Q: What are the sequences?

A: The target is a DUF6894 domain-containing protein from Sphingomonas sp. BK235: MALRFFHLRGVDEVLDQTGCEVDGLDIVRSTALRAARDVMSGDVREGKLDLRLRIDVETQDGAVIYSLPFARAISLFKNAEAA

The starting binder is a nanobody, numbered sequentially along its chain rather than by an antibody scheme: QVQLQESGGGLVQAGGSLRVSCAASGRTFSSYSFAWFRQAPGKEREFLAAMTNRDRTRYGDSVRGRFTISRDYAKNSVDLQLDGLRPEDTAVYYCAAVFSPYTLGFSFWYSYWGQGTQVTVSS

This is the structural model for those sequences.
Amino acid sequence: MALRFFHLRGVDEVLDQTGCEVDGLDIVRSTALRAARDVMSGDVREGKLDLRLRIDVETQDGAVIYSLPFARAISLFKNAEAA
Amino acid sequence: QVQLQESGGGLVQAGGSLRVSCAASGRTFSSYSFAWFRQAPGKEREFLAAMTNRDRTRYGDSVRGRFTISRDYAKNSVDLQLDGLRPEDTAVYYCAAVFSPYTLGFSFWYSYWGQGTQVTVSS
């Protein structure tokens, strides 16, 4: 168990001032994924998807131990661009 | 730096309505996004509704169509209208705030919390 902070960063910021006690890197990664998808699901309902954002996971002393770009939190399927 | 106080909880019959209010004190009420959560004994805190300072809203699936979040800029309050109440809506209702333009559905996003107001729905 270690205290970890899940910050939204990029073209905008929402800083986690509380932190979560998490048990290992698997929980860190799954929590960052859910956090990214939480922001995206709200934005998609407004017709918006901003992939310039990421979740940075920090220790209490500010070291970034994991970073999840929004582009890696979802899969995009589209038609191939035709000439 | 905002302080939050919920009010308006109480006992209501199933099918009834109740309005809970969140009074916000401190500077910058208009800059915060607000949300309502609830927690029943032995359960995790559940997201109900959020509203940004630009009137964008988001609702939890279990309450969509029954609950309505609104902002009163004259009173610096964020209200949740609870309609069609059921016994399973019995919980402590919490107001929360964060400086953010997003509608955020996880409790760890929120920096400021009220003490909660009890809503009890009898059958």

Q: What is the site like?

A: Target residues F6, L8, V14, A35 and V39 form a hydrophobic patch across strand, loop and helix, bordered by acidic D12, D16, D38, D43 and E46. The nanobody covers it mainly with CDR3 residues Y102, F106, F108 and W109, while R56 and R58 in CDR2 reach the edge. All structures and effects described here come from computation, not experiment.

Q: What do R58T and S111Q do in round 1?

A: Predicted binding is improved, and this becomes the incumbent, the design to beat. Binder R58 gives up its salt bridge to target D38 and hydrogen bonds to the D38 backbone and S41, and threonine instead hydrogen-bonds to target R45. In CDR3, the longer Q111 rests against target Q17, which serine only grazes. Binder F108 and W109 also shift toward target D16. Neither substitution can be credited separately.

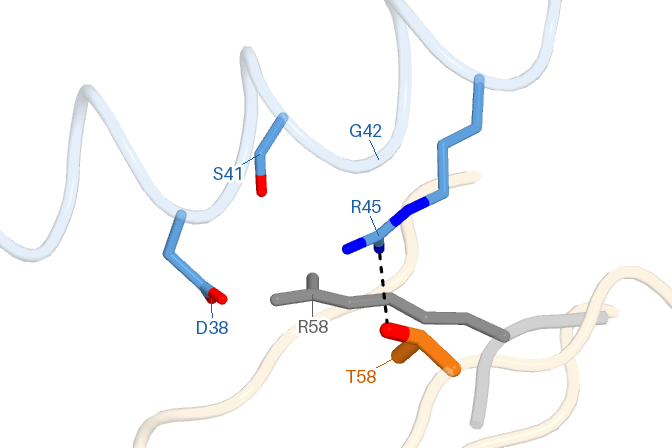
R58T near target D38, S41 and R45, with the old side chain gray, the new one orange and target residues blue. The close-ups each come from a single predicted structure, whose polar contacts are dashed; the discussion ignores those that don't recur across predictions.

Q: Round 2 makes W109F in CDR3. What follows?

A: This is expected to enhance affinity greatly, and it is carried forward. Tryptophan hydrogen-bonds to the backbone of target F6 and touches V14, D16, A35, V39 and I55, whereas phenylalanine keeps just V14 and A35. Lost contacts do not explain a gain. Perhaps the smaller ring lets the loop settle better, since binder F106 now reaches target T31 and binder F108 reaches C20.

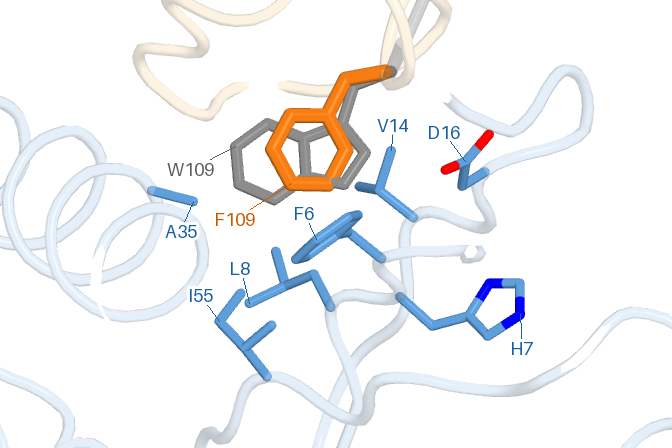
W109F among target F6, V14, D16, A35 and I55.

Q: And Y102I with F108L in round 3?

A: Predicted binding is sharply reduced, with no reliable placement of the nanobody. In the incumbent, Y102 lies against target L8, V14, V39 and L53 and hydrogen-bonds to D12, while F108 covers target F6, D16, C20 and T31. Smaller aliphatic side chains may leave these surfaces poorly covered, and isoleucine cannot make that hydrogen bond.

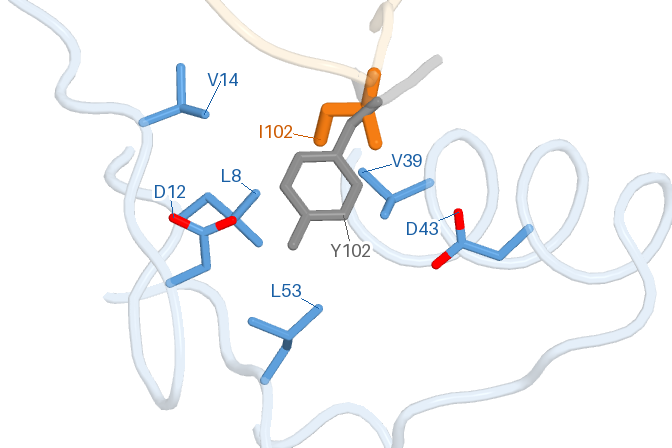
Y102I laid onto the incumbent's pose, near target L8, D12, V14 and V39.

Q: Round 4 combines Y102W, F106G and F109V. How does it fare?

A: It is computed to be highly unfavorable, and no trustworthy pose emerges. Glycine removes the ring that lies along target T31, R34 and A35, valine shortens the reach toward V14 and A35, and tryptophan lacks tyrosine's hydroxyl for D12. Any of these could be responsible.

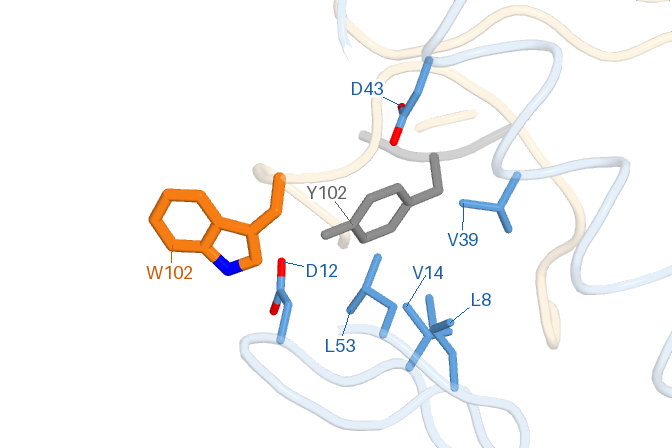
Y102W superimposed on the incumbent's pose, beside target D12, V39 and L53.

Q: What about T103H and F109W in round 5?

A: The pair is expected to hurt. Binder position 103 moves its contact from target D38 to G42. Tryptophan regains its hydrogen bond to the target F6 backbone and its broad packing, while binder F106 loses T31. Histidine's share is unknown, but the result agrees with round 2: more contacts at 109 need not mean a better fit.

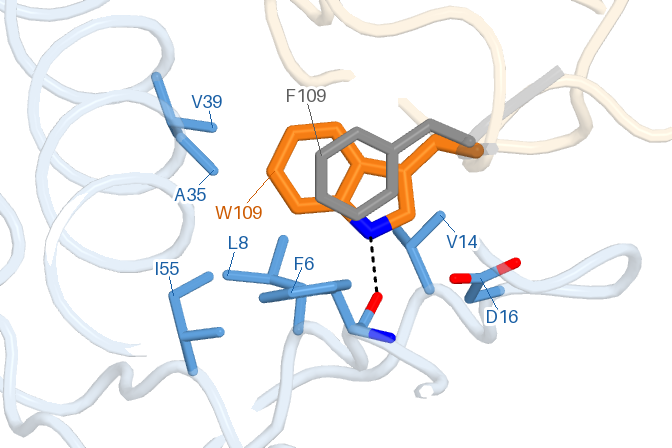
F109W beside target F6, L8, V14 and A35.

Q: Round 6 brings T58R, Y102R and L104F. What is the result?

A: Predicted binding is improved, giving a new incumbent. T58 has no stable contact by this stage, and arginine restores the salt bridge to target D38. R102 trades much of tyrosine's packing for salt bridges with target D12 and D43, still touching V39. F104 presses against target L8, V14 and V39, where leucine hardly makes contact. Binder R56 also regains a salt bridge to E46. Plausibly the ring at 104 takes over the hydrophobic patch while arginine serves the acidic rim, though no substitution is isolated.

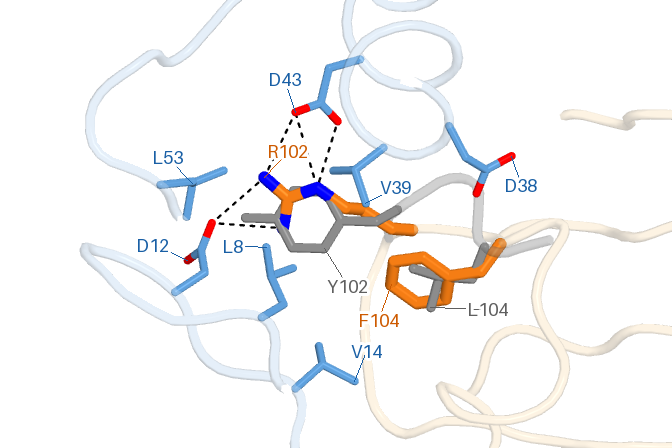
Y102R and L104F with target L8, D12, V14, V39 and D43.

Q: How do R56F and F109L compare in round 7?

A: They are expected to reduce affinity. F56 still lies against target E46 but cannot form a salt bridge, a role that binder R54 picks up. L109 keeps target V14 but loses the L8 and A35 contacts that phenylalanine now makes, which suggests leucine covers too little of the patch.

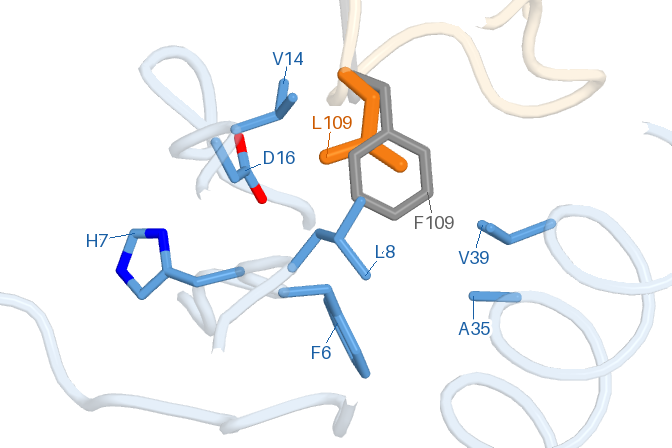
F109L near target L8, V14 and A35.

Q: Round 8 has R56S, R102I and G105E. What happens?

A: The combination is computed to be strongly unfavorable, and the pose shifts. S56 loses target E46. I102 forfeits the salt bridges to D12 and D43 and lies against G42 and E46 instead, while binder F104 leaves V14 and V39. E105 keeps glycine's backbone hydrogen bond to target D38 but places a negative charge beside it. Removing positive charge and adding negative charge probably suits this acidic rim poorly.

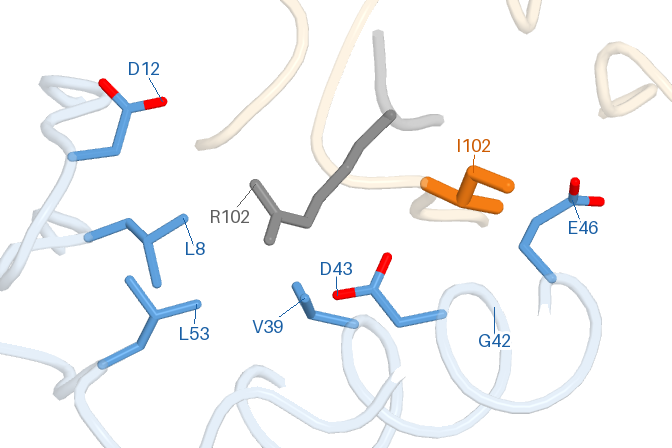
R102I with target D12, G42, D43 and E46.

Q: And R56Y with F109K in round 9?

A: Predicted binding is greatly reduced, and the complex cannot be modelled with confidence. Tyrosine cannot replace the salt bridge to target E46. Lysine puts a charge where phenylalanine meets target L8, V14 and A35, and burying it there would likely be costly.

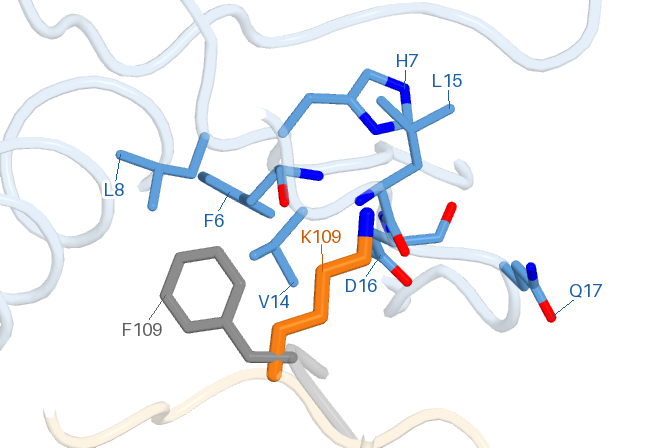
F109K overlaid on the incumbent's pose, near target L8, V14 and D16.

Q: What do R58N and F108W give in round 10?

A: Together they are expected to hurt. N58 swaps the salt bridge with target D38 for a hydrogen bond to R45. W108 keeps target F6, D16 and T31, adding C20 and a backbone hydrogen bond with Q17, but both it and binder F109 lose A35. The bulkier ring may unsettle that packing. A similar trade at 58 accompanies a gain in round 1, so the lost salt bridge is not clearly to blame.

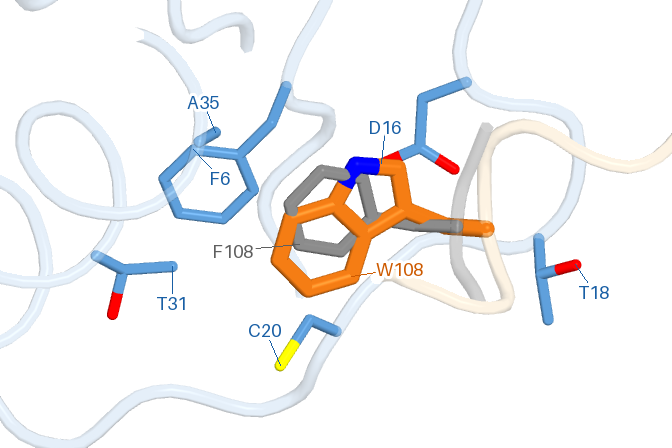
F108W among target F6, D16, C20, T31 and A35.

Q: Round 11 makes V98F, F104K and F106L. What is the outcome?

A: These are expected to reduce affinity severely, leaving no dependable pose. In the incumbent, V98 in CDR3 only brushes target V14, F104 covers L8, V14 and V39, and F106 lies along R34, A35 and D38. Lysine on the hydrophobic patch is a plausible culprit, but the effects cannot be separated.

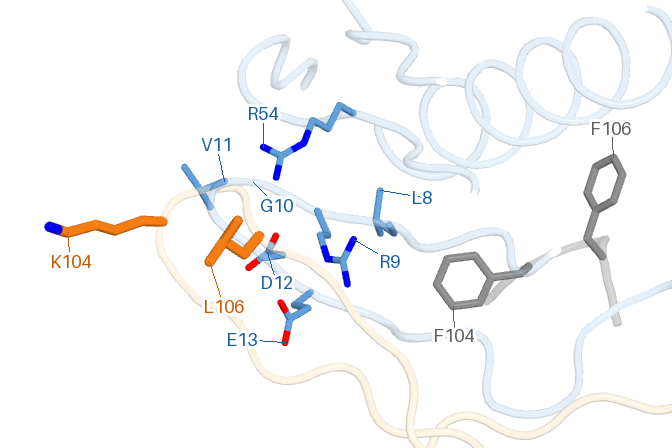
F104K and F106L laid onto the incumbent's pose, with target L8, V11 and D12 among the residues drawn.

Q: What does F108V do in round 12?

A: Predicted binding is reduced. Phenylalanine spans target F6, D16, T31 and A35, while valine reaches only D16. As the sole substitution, it shows that this position matters, probably because a short side chain cannot bridge from strand to helix.

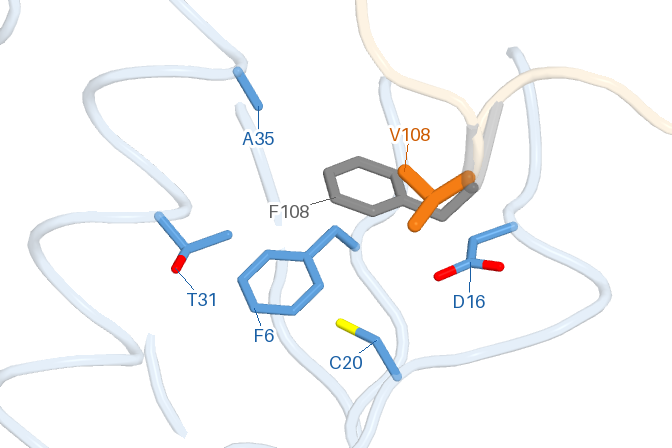
F108V near target F6, D16, T31 and A35.

Q: And F106M in round 13?

A: Predicted binding is essentially unchanged, so the incumbent keeps F106. Methionine lies against the same target residues, R34, A35 and D38. A long, flexible nonpolar side chain apparently covers this helix face about as well as a ring.

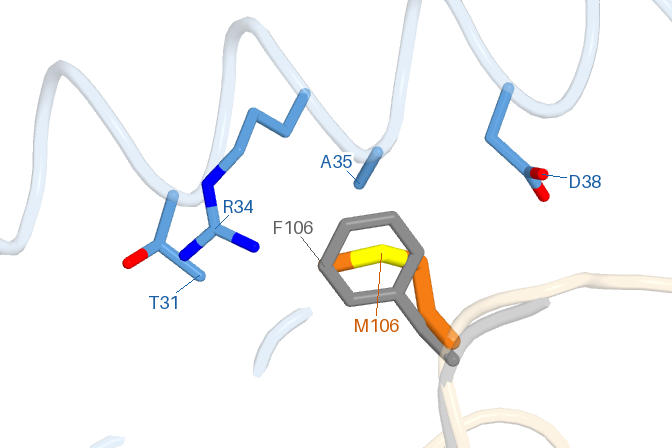
F106M along target T31, R34, A35 and D38.

Q: Round 14 pairs V98Y with F104V. How does that go?

A: It is expected to hurt considerably. Y98 finds no lasting contact with the target. V104 loses phenylalanine's packing against target L8, V14 and V39, merely skimming D38 and V39. Binder F109 picks up V39, but the patch is probably left underfilled.

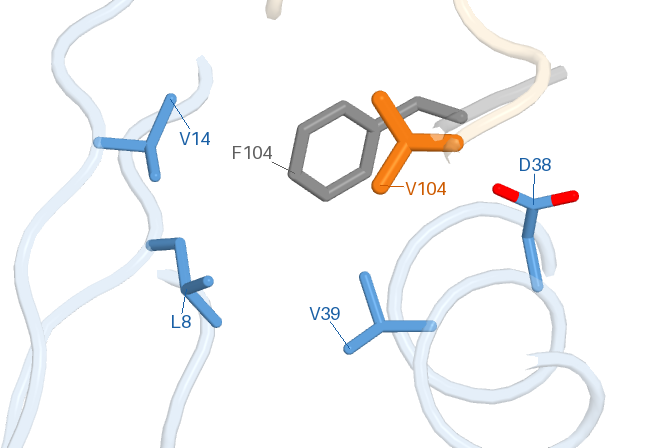
F104V beside target L8, V14, D38 and V39.

Q: What about R102Y, F104L and F109W in round 15?

A: Predicted binding is much reduced. These restore the starting residues. Y102 packs widely and hydrogen-bonds to target D12 but lacks arginine's salt bridges, and L104 scarcely reaches the patch. W109 adds target V39, I55 and a hydrogen bond to D38. The loss is consistent with rounds 2 and 6, despite the broader contacts at 102 and 109.

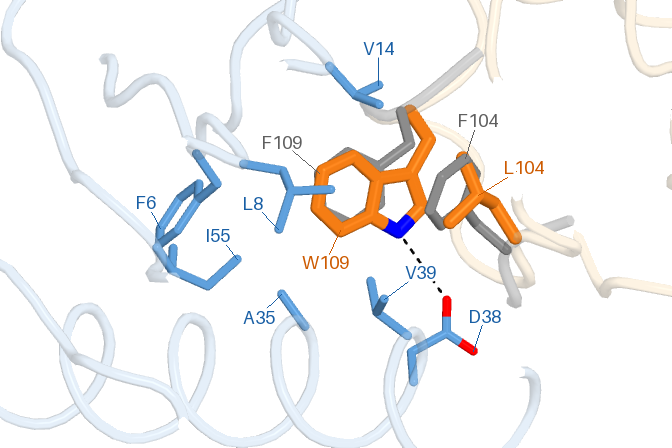
F109W and F104L with target L8, V14, A35, D38 and V39.

Q: Round 16 makes R58S, F106D and F108R. What comes of it?

A: The set is computed to be very unfavorable, with no credible docked arrangement. Serine cannot keep the salt bridge to target D38. Aspartate at 106 would sit near that same acid, and arginine at 108 would bring charge against target F6 and A35. Both probably disrupt nonpolar packing.

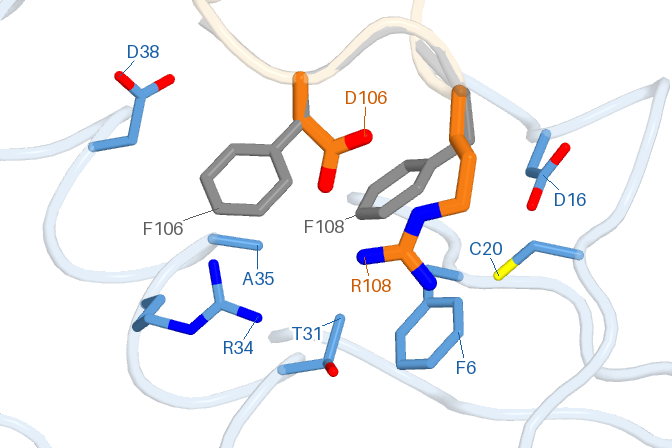
F108R and F106D superimposed on the incumbent's pose, near target F6, R34, A35 and D38.

Q: Which design is best overall?

A: The round 6 design, which differs from the start by Y102R, L104F, W109F and S111Q. Its interface is confidently modelled and its predicted binding is greatly improved: QVQLQESGGGLVQAGGSLRVSCAASGRTFSSYSFAWFRQAPGKEREFLAAMTNRDRTRYGDSVRGRFTISRDYAKNSVDLQLDGLRPEDTAVYYCAAVFSPRTFGFSFFYQYWGQGTQVTVSS

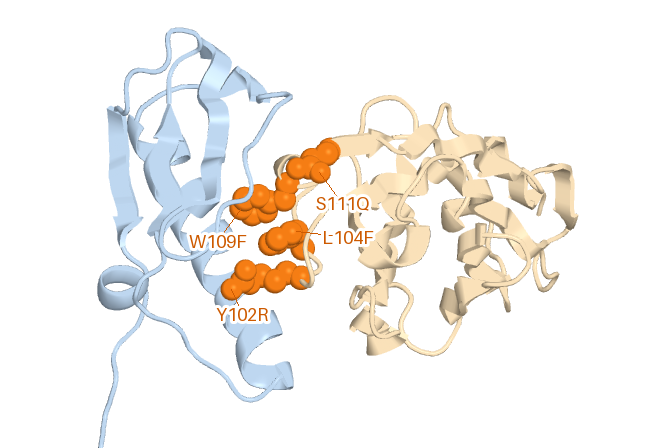
The whole final complex, with the target pale blue, the binder pale orange and the side chains that differ from the start as orange spheres.

Q: What does this target want from a binder?

A: The predictions favor a nonpolar CDR3 core with positive charge around it. Phenylalanine at binder positions 104, 108 and 109 covers target F6, L8, V14, A35 and V39, and position 106 accepts phenylalanine or methionine against the helix. Arginines at 56, 58 and 102 pair with target E46, D38 and D12/D43 respectively, while the backbone of binder G105 hydrogen-bonds to D38. The clearest evidence is for phenylalanine over tryptophan at 109 and over valine at 108, since the other preferences come from combined substitutions. The predictions argue against small or charged side chains in the core, acidic ones near target D38, and choosing a larger ring simply because it touches more.